# Mutating an antibody against the RlmKL THUMP domain

The target is the THUMP domain of ribosomal RNA large subunit methyltransferase K/L from Pseudomonas savastanoi pv. phaseolicola.

Target sequence: TAYRLCLWSRLANRVLLVLKRFPMKDAEDLYHGVLDVEWQDHLESDGTIAVEFSGHGSGIDNTHFGALKVKDAIVDKLRTPDGERPSVDKINPDLRVHLRLDRGEAILSLDL

Starting antibody Fv, numbered sequentially along each chain: VH: EVKLEESGGGLVQPGGSMKLSCAASGFELAFYQMDWVRQSPEKGLEWVAEIKYYRLNYAIHYAESVKGRFTVSRDDSKSSVYLQMNSLRAEDTGIYYCSGRRFSYWGQGTLVTVSA VL: QVVLTQSPGIMSASPGEKVTITCSASSSVDDVYWFQQKPGTSPKLWIYSTSVLQSGVPARFRGSGSGTSYSLTISRMEAEDAATYYCQQQYSIPYTFGGGTKLEIK

In silico complex, binder last:
């Protein structure tokens, strides 16, 4: 039993750290829910990010648009007074962020 | 329906001052950043200023060409954004737009003419 | 500041013709935004973040690009597409617009 659980964990090959769960009715709720996270605890303003968005509903039919809204919130939170902000790096980012939308609930995670 | 309406434009002499207003309806202004953008035949579209909202500590940024002369402000209880323009120059002439929600909404603009 | 250079400044296209407008950035900007403006009206956000068409934008429009090179393409020109198109970057403060491309119908 313990061996099977360890093997499943290794085969999954992903570790998601859930940062926040929040209800969302539209893209604005998504943006604000993500904005409220203390992103400075996870990423430098000159760091790099990649965002994935999965699911649909709450007025979001395009996952690319959803991912962009999450990215906008992170960038807006971290932008410095002199204008520095994180850049997108889809290949080798400093931080991988995942947003899953499930029946009106957003689940915001870091993909470790 | 979202609506942004600028007012306060007109003719002003160089060195003068003018205050523009932008009245918002159809959305809760308090939750969004707002921007001023101006347009002239010679320079096209030119971003002027942004003002963030309470979650971002009302942070403000200005285009270099207006820094020190223009002041953006907001009054969320009146659903309004303002642009105080001082020490006006001929090159400030143009149509001034209020824009919101990351440039998704635009007003119809108000004309500012700076001429002797 | 990031300078956006649009090309061409003015062009004409016949109905049905493919149109491509380019926007070149002086440094990398992650994405650009496209605006359409017709005479006497305010600009309209047309393409969000390089490639996402705004609601009501015809499917004949496409945005693409990365880094310093971006484009807006109309697969088949229609008379209603005649307008001035601007690209914008929101990566660096100050935010900047391209000089515009005036697209005319032949």
């Amino acid at each position: 039993t313990a061996y099977r659980l360890c093997l499943w964990s290794r085969l999954a090959n992903r570790v998601l750290l859930v940062l926040k769960r929040f209800p969302m009715k539209d893209a604005e709720d998504l943006y604000h829910g993500v904005l409220d996270v203390e992103w400075q605890d996870h990423l430098e303003s000159d760091g790099t990010i990649a965002v994935e968005f999965s699911g649909h509903g709450s007025g979001i039919d395009n996952t690319h648009f959803g991912a962009l809204k999450v990215k906008d919130a992170i960038v807006d939170k971290l932008r410095t007074p002199d204008g520095e902000r994180p850049s997108v790096d889809k290949i080798n980012p400093d931080l991988r962020v995942h947003l899953r939308l499930d029946r009106g609930e957003a689940i915001l995670s870091l993909d470790l | 329906e979202v609506k942004l309406e600028e007012s306060g434009g007109g003719l002003v002499q160089p060195g003068g001052s003018m205050k523009l207003s932008c009245a918002a309806s159809g959305f809760e202004l308090a939750f969004y950043q707002m921007d001023w953008v101006r347009q002239s035949p010679e320079k096209g579209l030119e971003w002027v200023a942004e003002i963030k909202y309470y979650r971002l500590n009302y942070a403000i940024h200005y285009a270099e060409s207006v820094k020190g002369r223009f002041t953006v402000s907001r009054d969320d209880s009146k659903s309004s954004v303002y642009l105080q323009m001082n020490s006006l120059r001929a090159e400030d002439t143009g149509i001034y737009y209020c824009s919101g929600r990351r440039f998704s909404y635009w007003g119809q603009g108000t004309l500012v003419t700076v001429s002797a | 500041q990031v300078v956006l250079t649009q090309s061409p400044g003015i062009m004409s296209a016949s109905p049905g013709e493919k149109v491509t407008i380019t926007c070149s950035a002086s440094s990398s900007v992650d994405d650009v935004y496209w605006f359409q403006q017709k005479p006497g009206t305010s600009p309209k956000l047309w393409i969000y973040s390089t490639s996402v068409l705004q609601s009501g934008v015809p499917a004949r429009f496409r945005g693409s690009g990365s880094g310093t090179s971006y484009s807006l393409t109309i697969s088949r020109m229609e008379a209603e597409d005649a307008a001035t198109y601007y690209c914008q970057q929101q990566y660096s403060i100050p935010y900047t617009f391209g000089g515009g491309t005036k697209l005319e119908i032949k």

All structures and binding outcomes here are computed, and none has been checked by experiment.

## 1. Light Y91F

Light Y91, in CDR-L3, packs on target R85 and hydrogen-bonds to S87 and, through its backbone, R79. After Y91F, how does binding compare with the template, the best design so far?

Prediction: It binds comparably, so the template stays. Phenylalanine keeps the backbone bond and packs on R85 and S87, suggesting that the hydroxyl is dispensable.

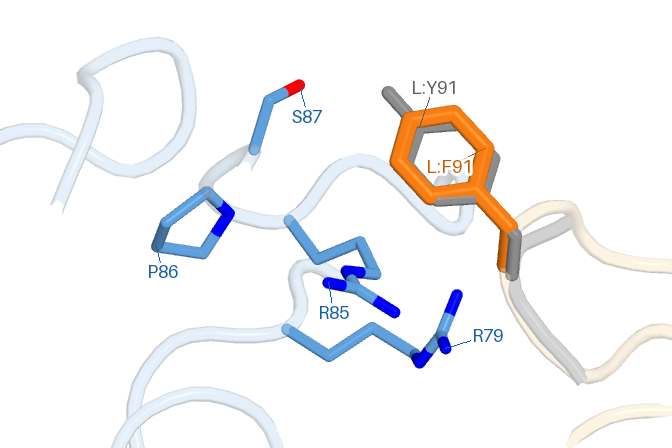
Light Y91F near target R79, R85 and S87, with the old side chain gray, the new one orange and target residues blue. Dashes in these pictures mark polar contacts in a single prediction; the text follows the consensus of the predictions, so the two can differ.

## 2. Light Y91I

Light Y91I replaces the same ring, lying against target R85, with a branched side chain. Is it affinity-enhancing, affinity-reducing or neutral?

Prediction: Strongly affinity-reducing, and Y91 stays. No reliable binding pose emerges. Since phenylalanine is tolerated, a flat ring against the arginine probably matters more than hydrophobicity alone.

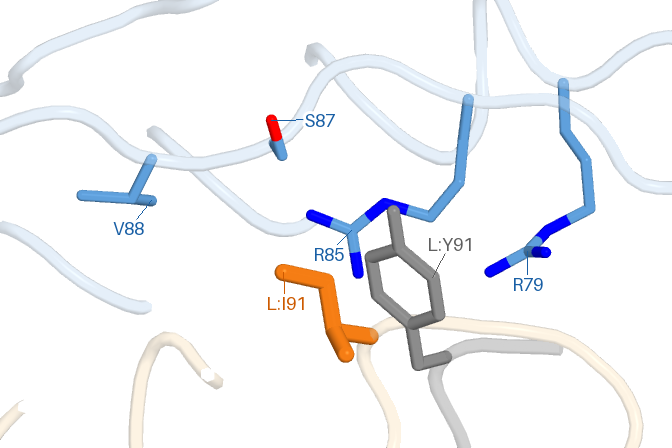
Light Y91I near target R79, R85, S87 and V88.

## 3. Heavy R55S

Heavy R55, in CDR-H2, lies against target H32 and L35 and forms a salt bridge with D36. Is R55S likely to reinforce the interaction?

Prediction: No, it likely undermines it severely, and is discarded. The complex cannot be modelled with confidence. Serine presumably lacks the reach and charge to pair with D36.

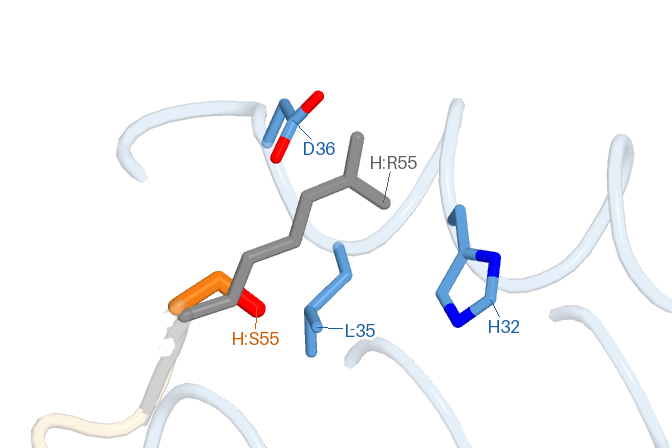
Heavy R55S, overlaid on the template's pose, near target H32, L35 and D36.

## 4. Light Y48T

Light Y48, a framework residue, packs on target F65 and L68 and hydrogen-bonds to D72. How does Y48T compare with the template?

Prediction: It binds about as well, and Y48 is kept. Threonine only grazes F65, and heavy R102 loses its salt bridge to target D72. New packing by heavy H61 on target R79 and P81 may compensate.

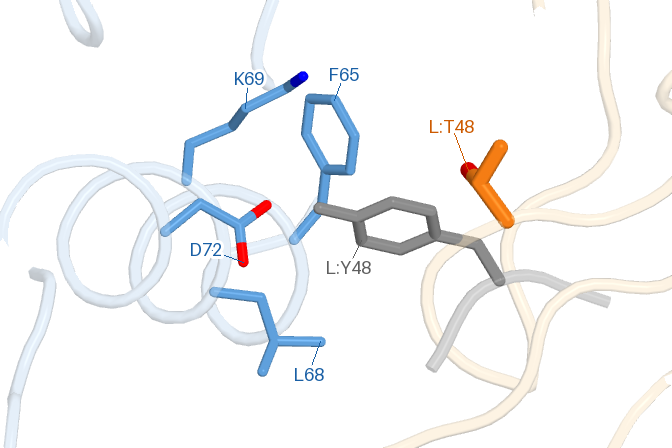
Light Y48T near target F65, L68 and D72.

## 5. Heavy R102L

Heavy R102, in CDR-H3, packs on target D72 and forms salt bridges with D72 and D76. How would you classify the effect of R102L on affinity?

Prediction: Sharply affinity-reducing, so R102 remains. The variant finds no dependable pose. Leucine offers no hydrogen bonds, which probably leaves the two carboxylates poorly partnered.

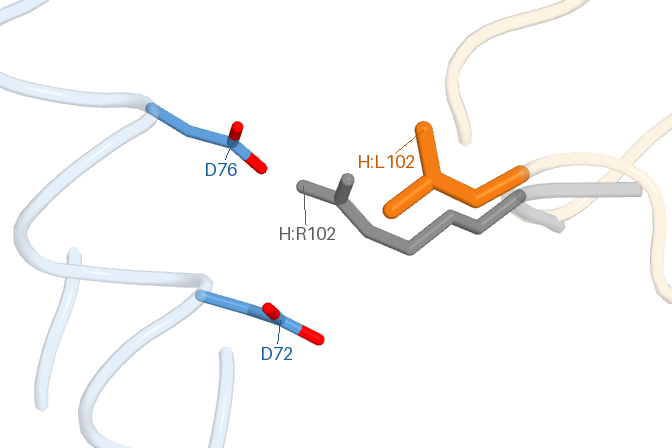
Heavy R102L, overlaid on the template's pose, near target D72 and D76.

## 6. Heavy Y53H

Heavy Y53, in CDR-H2, rests on target H32. Should Y53H strengthen the interaction?

Prediction: Yes, it likely does, and the variant becomes the template. Histidine packs on target Y31 and H32 and hydrogen-bonds to Y31, while heavy R55 gains a hydrogen bond to H32. The smaller polar ring seems to fit this helix better, despite losses that include the salt bridge from light D31 to target K71.

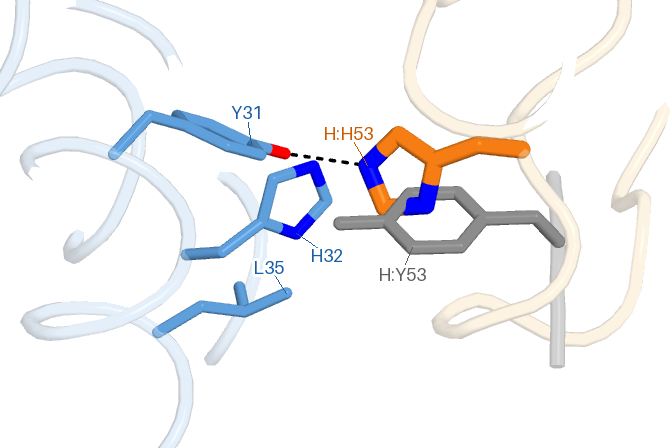
Heavy Y53H near target Y31, H32 and L35.

## 7. Light Q90E

Light Q90, in CDR-L3, only brushes target R79 and R85. Does Q90E bind better, worse or comparably?

Prediction: It binds better and is carried forward. Glutamate also makes scant contact, though light Y48 gains a hydrogen bond to target N62. Longer-range attraction to the arginines is plausible, but the contacts do not establish a cause.

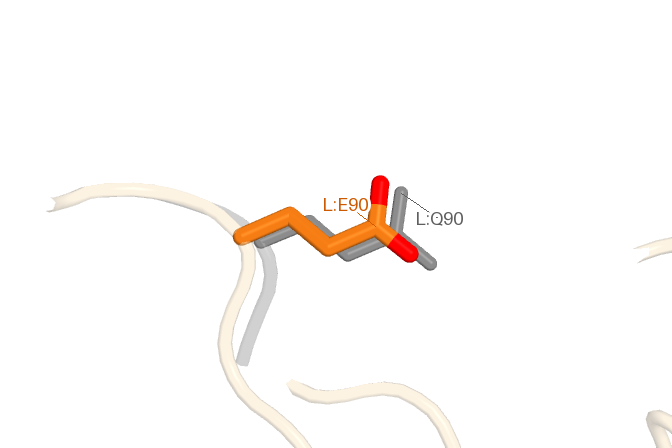
Light Q90E, with no target residue close enough to draw.

## 8. Heavy R102Q

Heavy R102Q puts a neutral amide where arginine bridges target D72 and D76. Does it raise, lower or preserve affinity?

Prediction: It lowers affinity greatly and is dropped. Glutamine hydrogen-bonds to target K69 instead of either aspartate, and several light-chain contacts disappear. Polarity seems insufficient unless the side chain engages the acidic pair.

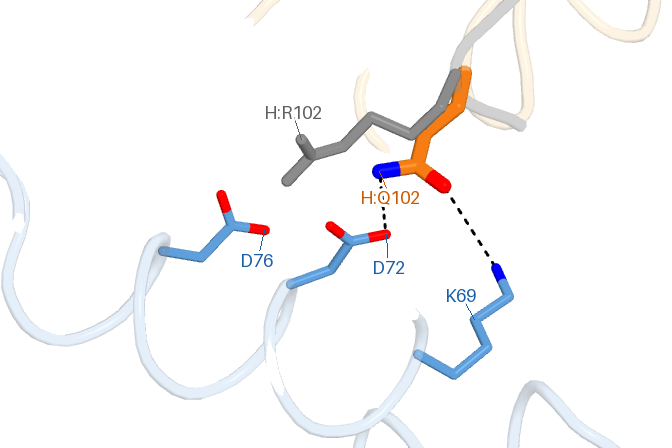
Heavy R102Q near target K69, D72 and D76.

## 9. Heavy E28N + R55K

Heavy E28, in CDR-H1, has no lasting target contact. Heavy R55 packs on and hydrogen-bonds to target H32 and forms a salt bridge with D36. Is E28N + R55K likely to reinforce binding?

Prediction: Yes, and both mutations enter the template. Heavy N28 makes no stable contact either. Lysine gives up the hydrogen bond but keeps the salt bridge and packs on H32 and L35, consistent with a need for a long, positive side chain. Neither mutation can be credited alone.

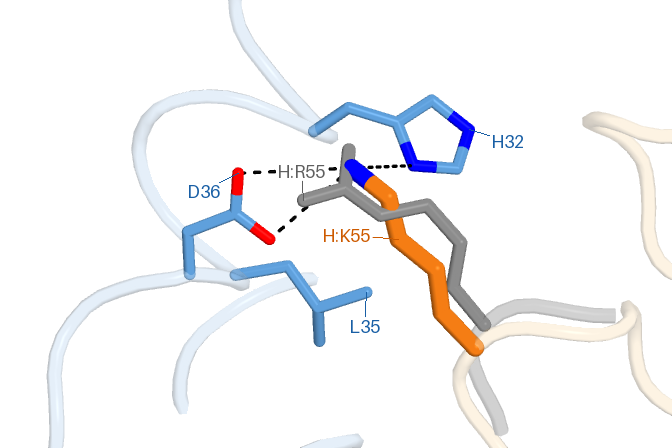
Heavy R55K near target H32, L35 and D36.

## 10. Heavy F31Y + L56P

Heavy F31, in CDR-H1, packs on target H32 and bonds to it through the backbone. Heavy L56, in CDR-H2, leans on target D76. How does F31Y + L56P compare with the template?

Prediction: It binds far worse, and neither mutation is kept. No credible pose is found. Proline might distort its loop, or the added hydroxyl might crowd the helix, but this variant cannot separate the two.

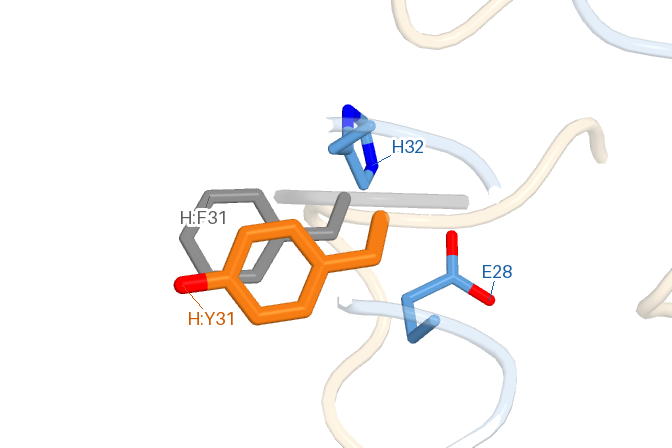
Heavy F31Y, overlaid on the template's pose, near target E28 and H32.

## 11. Heavy S104Q

Heavy S104, in CDR-H3, makes no consistent contact with the target. Is S104Q affinity-enhancing, affinity-reducing or neutral?

Prediction: Affinity-neutral, leaving the template unchanged. The longer glutamine just reaches target F65, apparently too lightly to matter.

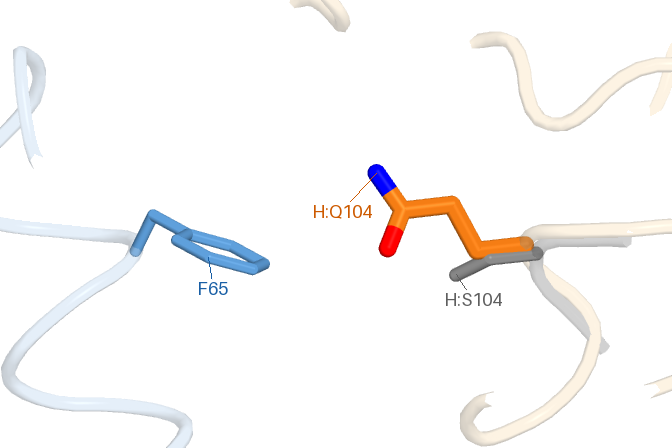
Heavy S104Q near target F65.

## 12. Heavy L56F

Heavy L56 sits against target D76. Is the larger side chain of L56F likely to reinforce the interaction?

Prediction: No, it likely weakens it badly, so leucine stays. The model settles on no trustworthy pose. A rigid ring may not fit the space that leucine occupies.

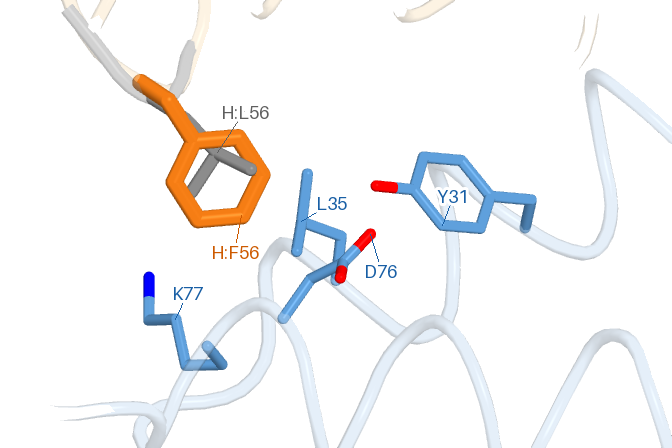
Heavy L56F, overlaid on the template's pose, near target Y31, L35, D76 and K77.

## 13. Heavy Y32K

Heavy Y32, in CDR-H1, packs on target E28. With Y32K, how does binding compare with the template?

Prediction: It is far weaker, and the mutation is discarded. Although lysine could in principle pair with the glutamate, no convincing pose results. The ring's shape and packing probably count for more here than an opposite charge.

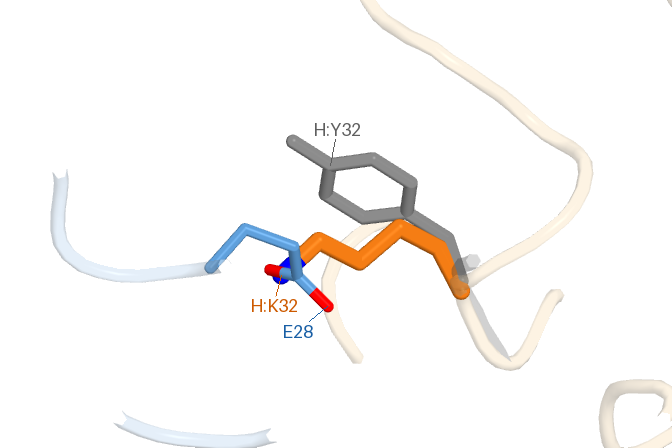
Heavy Y32K, overlaid on the template's pose, near target E28.

## 14. Light V52G

Light V52, in CDR-L2, packs on target H64. Would you class V52G as enhancing, reducing or neutral for affinity?

Prediction: Affinity-enhancing, and it joins the template. Glycine hardly touches H64, but light Y48 now packs on that histidine, and light S49 hydrogen-bonds to it through both backbone and side chain. Removing the valine may let these neighbors approach more closely.

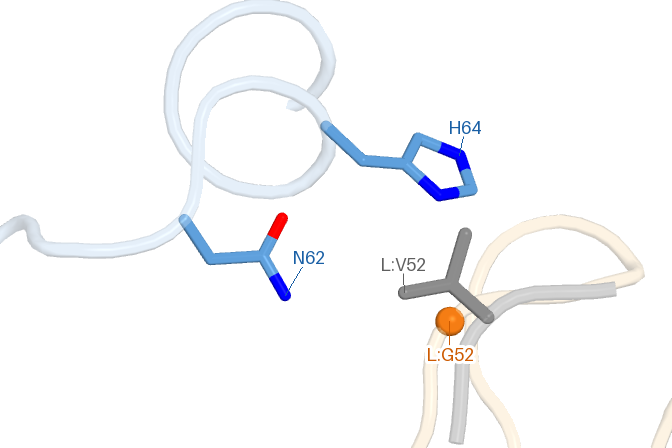
Light V52G near target N62 and H64.

## 15. Heavy R102Y

Heavy R102 still forms salt bridges with target D72 and D76. Is R102Y likely to strengthen the interaction?

Prediction: No, it likely leaves binding much as it is, and arginine is retained. Tyrosine packs on target Y31 and D72 and hydrogen-bonds to D76. Taken with leucine and glutamine, this suggests that reaching D76 with a hydrogen-bond donor matters more than charge itself.

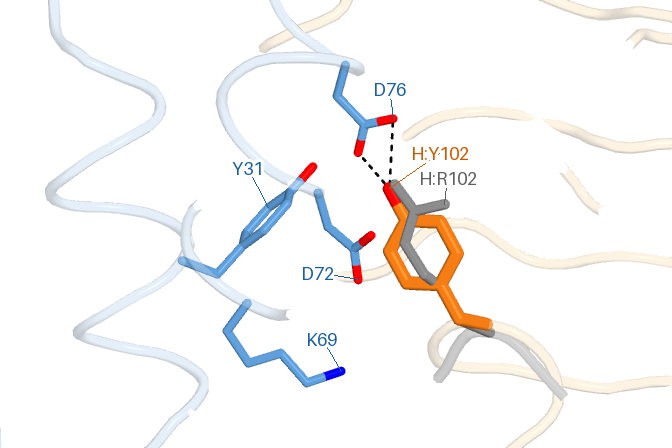
Heavy R102Y near target Y31, D72 and D76.

## 16. Heavy L29F + F103L

Neither heavy L29, in CDR-H1, nor heavy F103, in CDR-H3, has a persistent target contact. How does L29F + F103L compare with the template?

Prediction: It binds comparably and is not adopted. Both new residues remain out of steady contact, which may explain the similar result. Light E90 comes near the like-charged target D72, with no evident net cost.

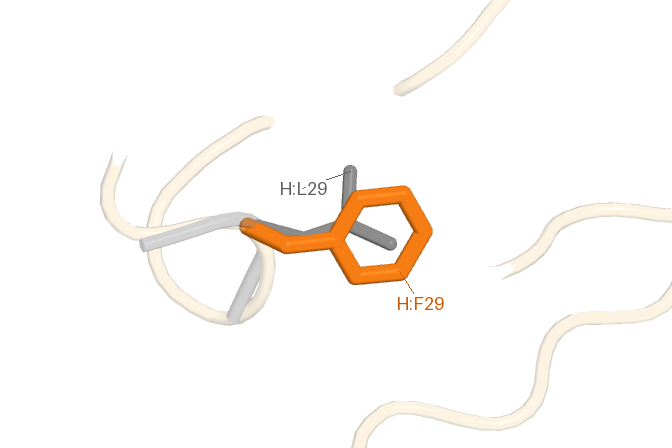
Heavy L29F, with no target residue close enough to draw.

## What this target wants from a binder

The best design carries heavy E28N + Y53H + R55K and light V52G + Q90E. It is predicted to bind far better than the starting antibody, with a confidently modelled interface.

Final sequence: VH: EVKLEESGGGLVQPGGSMKLSCAASGFNLAFYQMDWVRQSPEKGLEWVAEIKHYKLNYAIHYAESVKGRFTVSRDDSKSSVYLQMNSLRAEDTGIYYCSGRRFSYWGQGTLVTVSA VL: QVVLTQSPGIMSASPGEKVTITCSASSSVDDVYWFQQKPGTSPKLWIYSTSGLQSGVPARFRGSGSGTSYSLTISRMEAEDAATYYCQQEYSIPYTFGGGTKLEIK

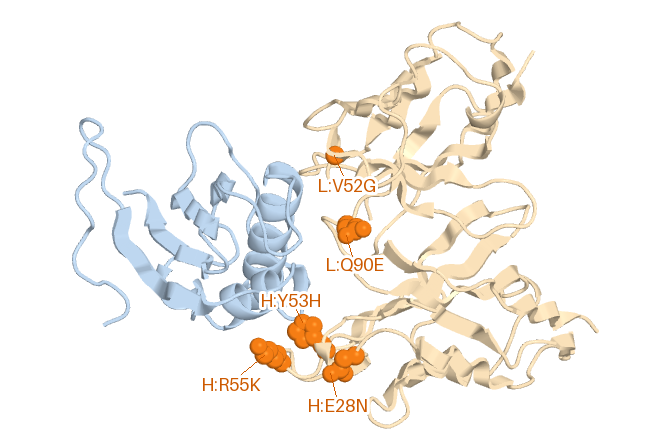
The final complex, with the target pale blue, the binder pale orange and side chains that differ from the start as orange spheres.

Along the target helix from E28 to D36, the predictions favor tyrosine at heavy 32, histidine at heavy 53 and a long, positive side chain at heavy 55 to meet D36. Target D72 and D76 call for a long hydrogen-bond donor at heavy 102, either arginine or tyrosine, with leucine retained at heavy 56.

On the light chain, the predictions favor an aromatic ring at 91 against target R85, glutamate at 90, and glycine at 52, which appears to let light Y48 and S49 engage target H64.

They argue against serine at heavy 55, leucine or glutamine at heavy 102, phenylalanine at heavy 56, lysine at heavy 32, isoleucine at light 91, and the combination heavy F31Y + L56P.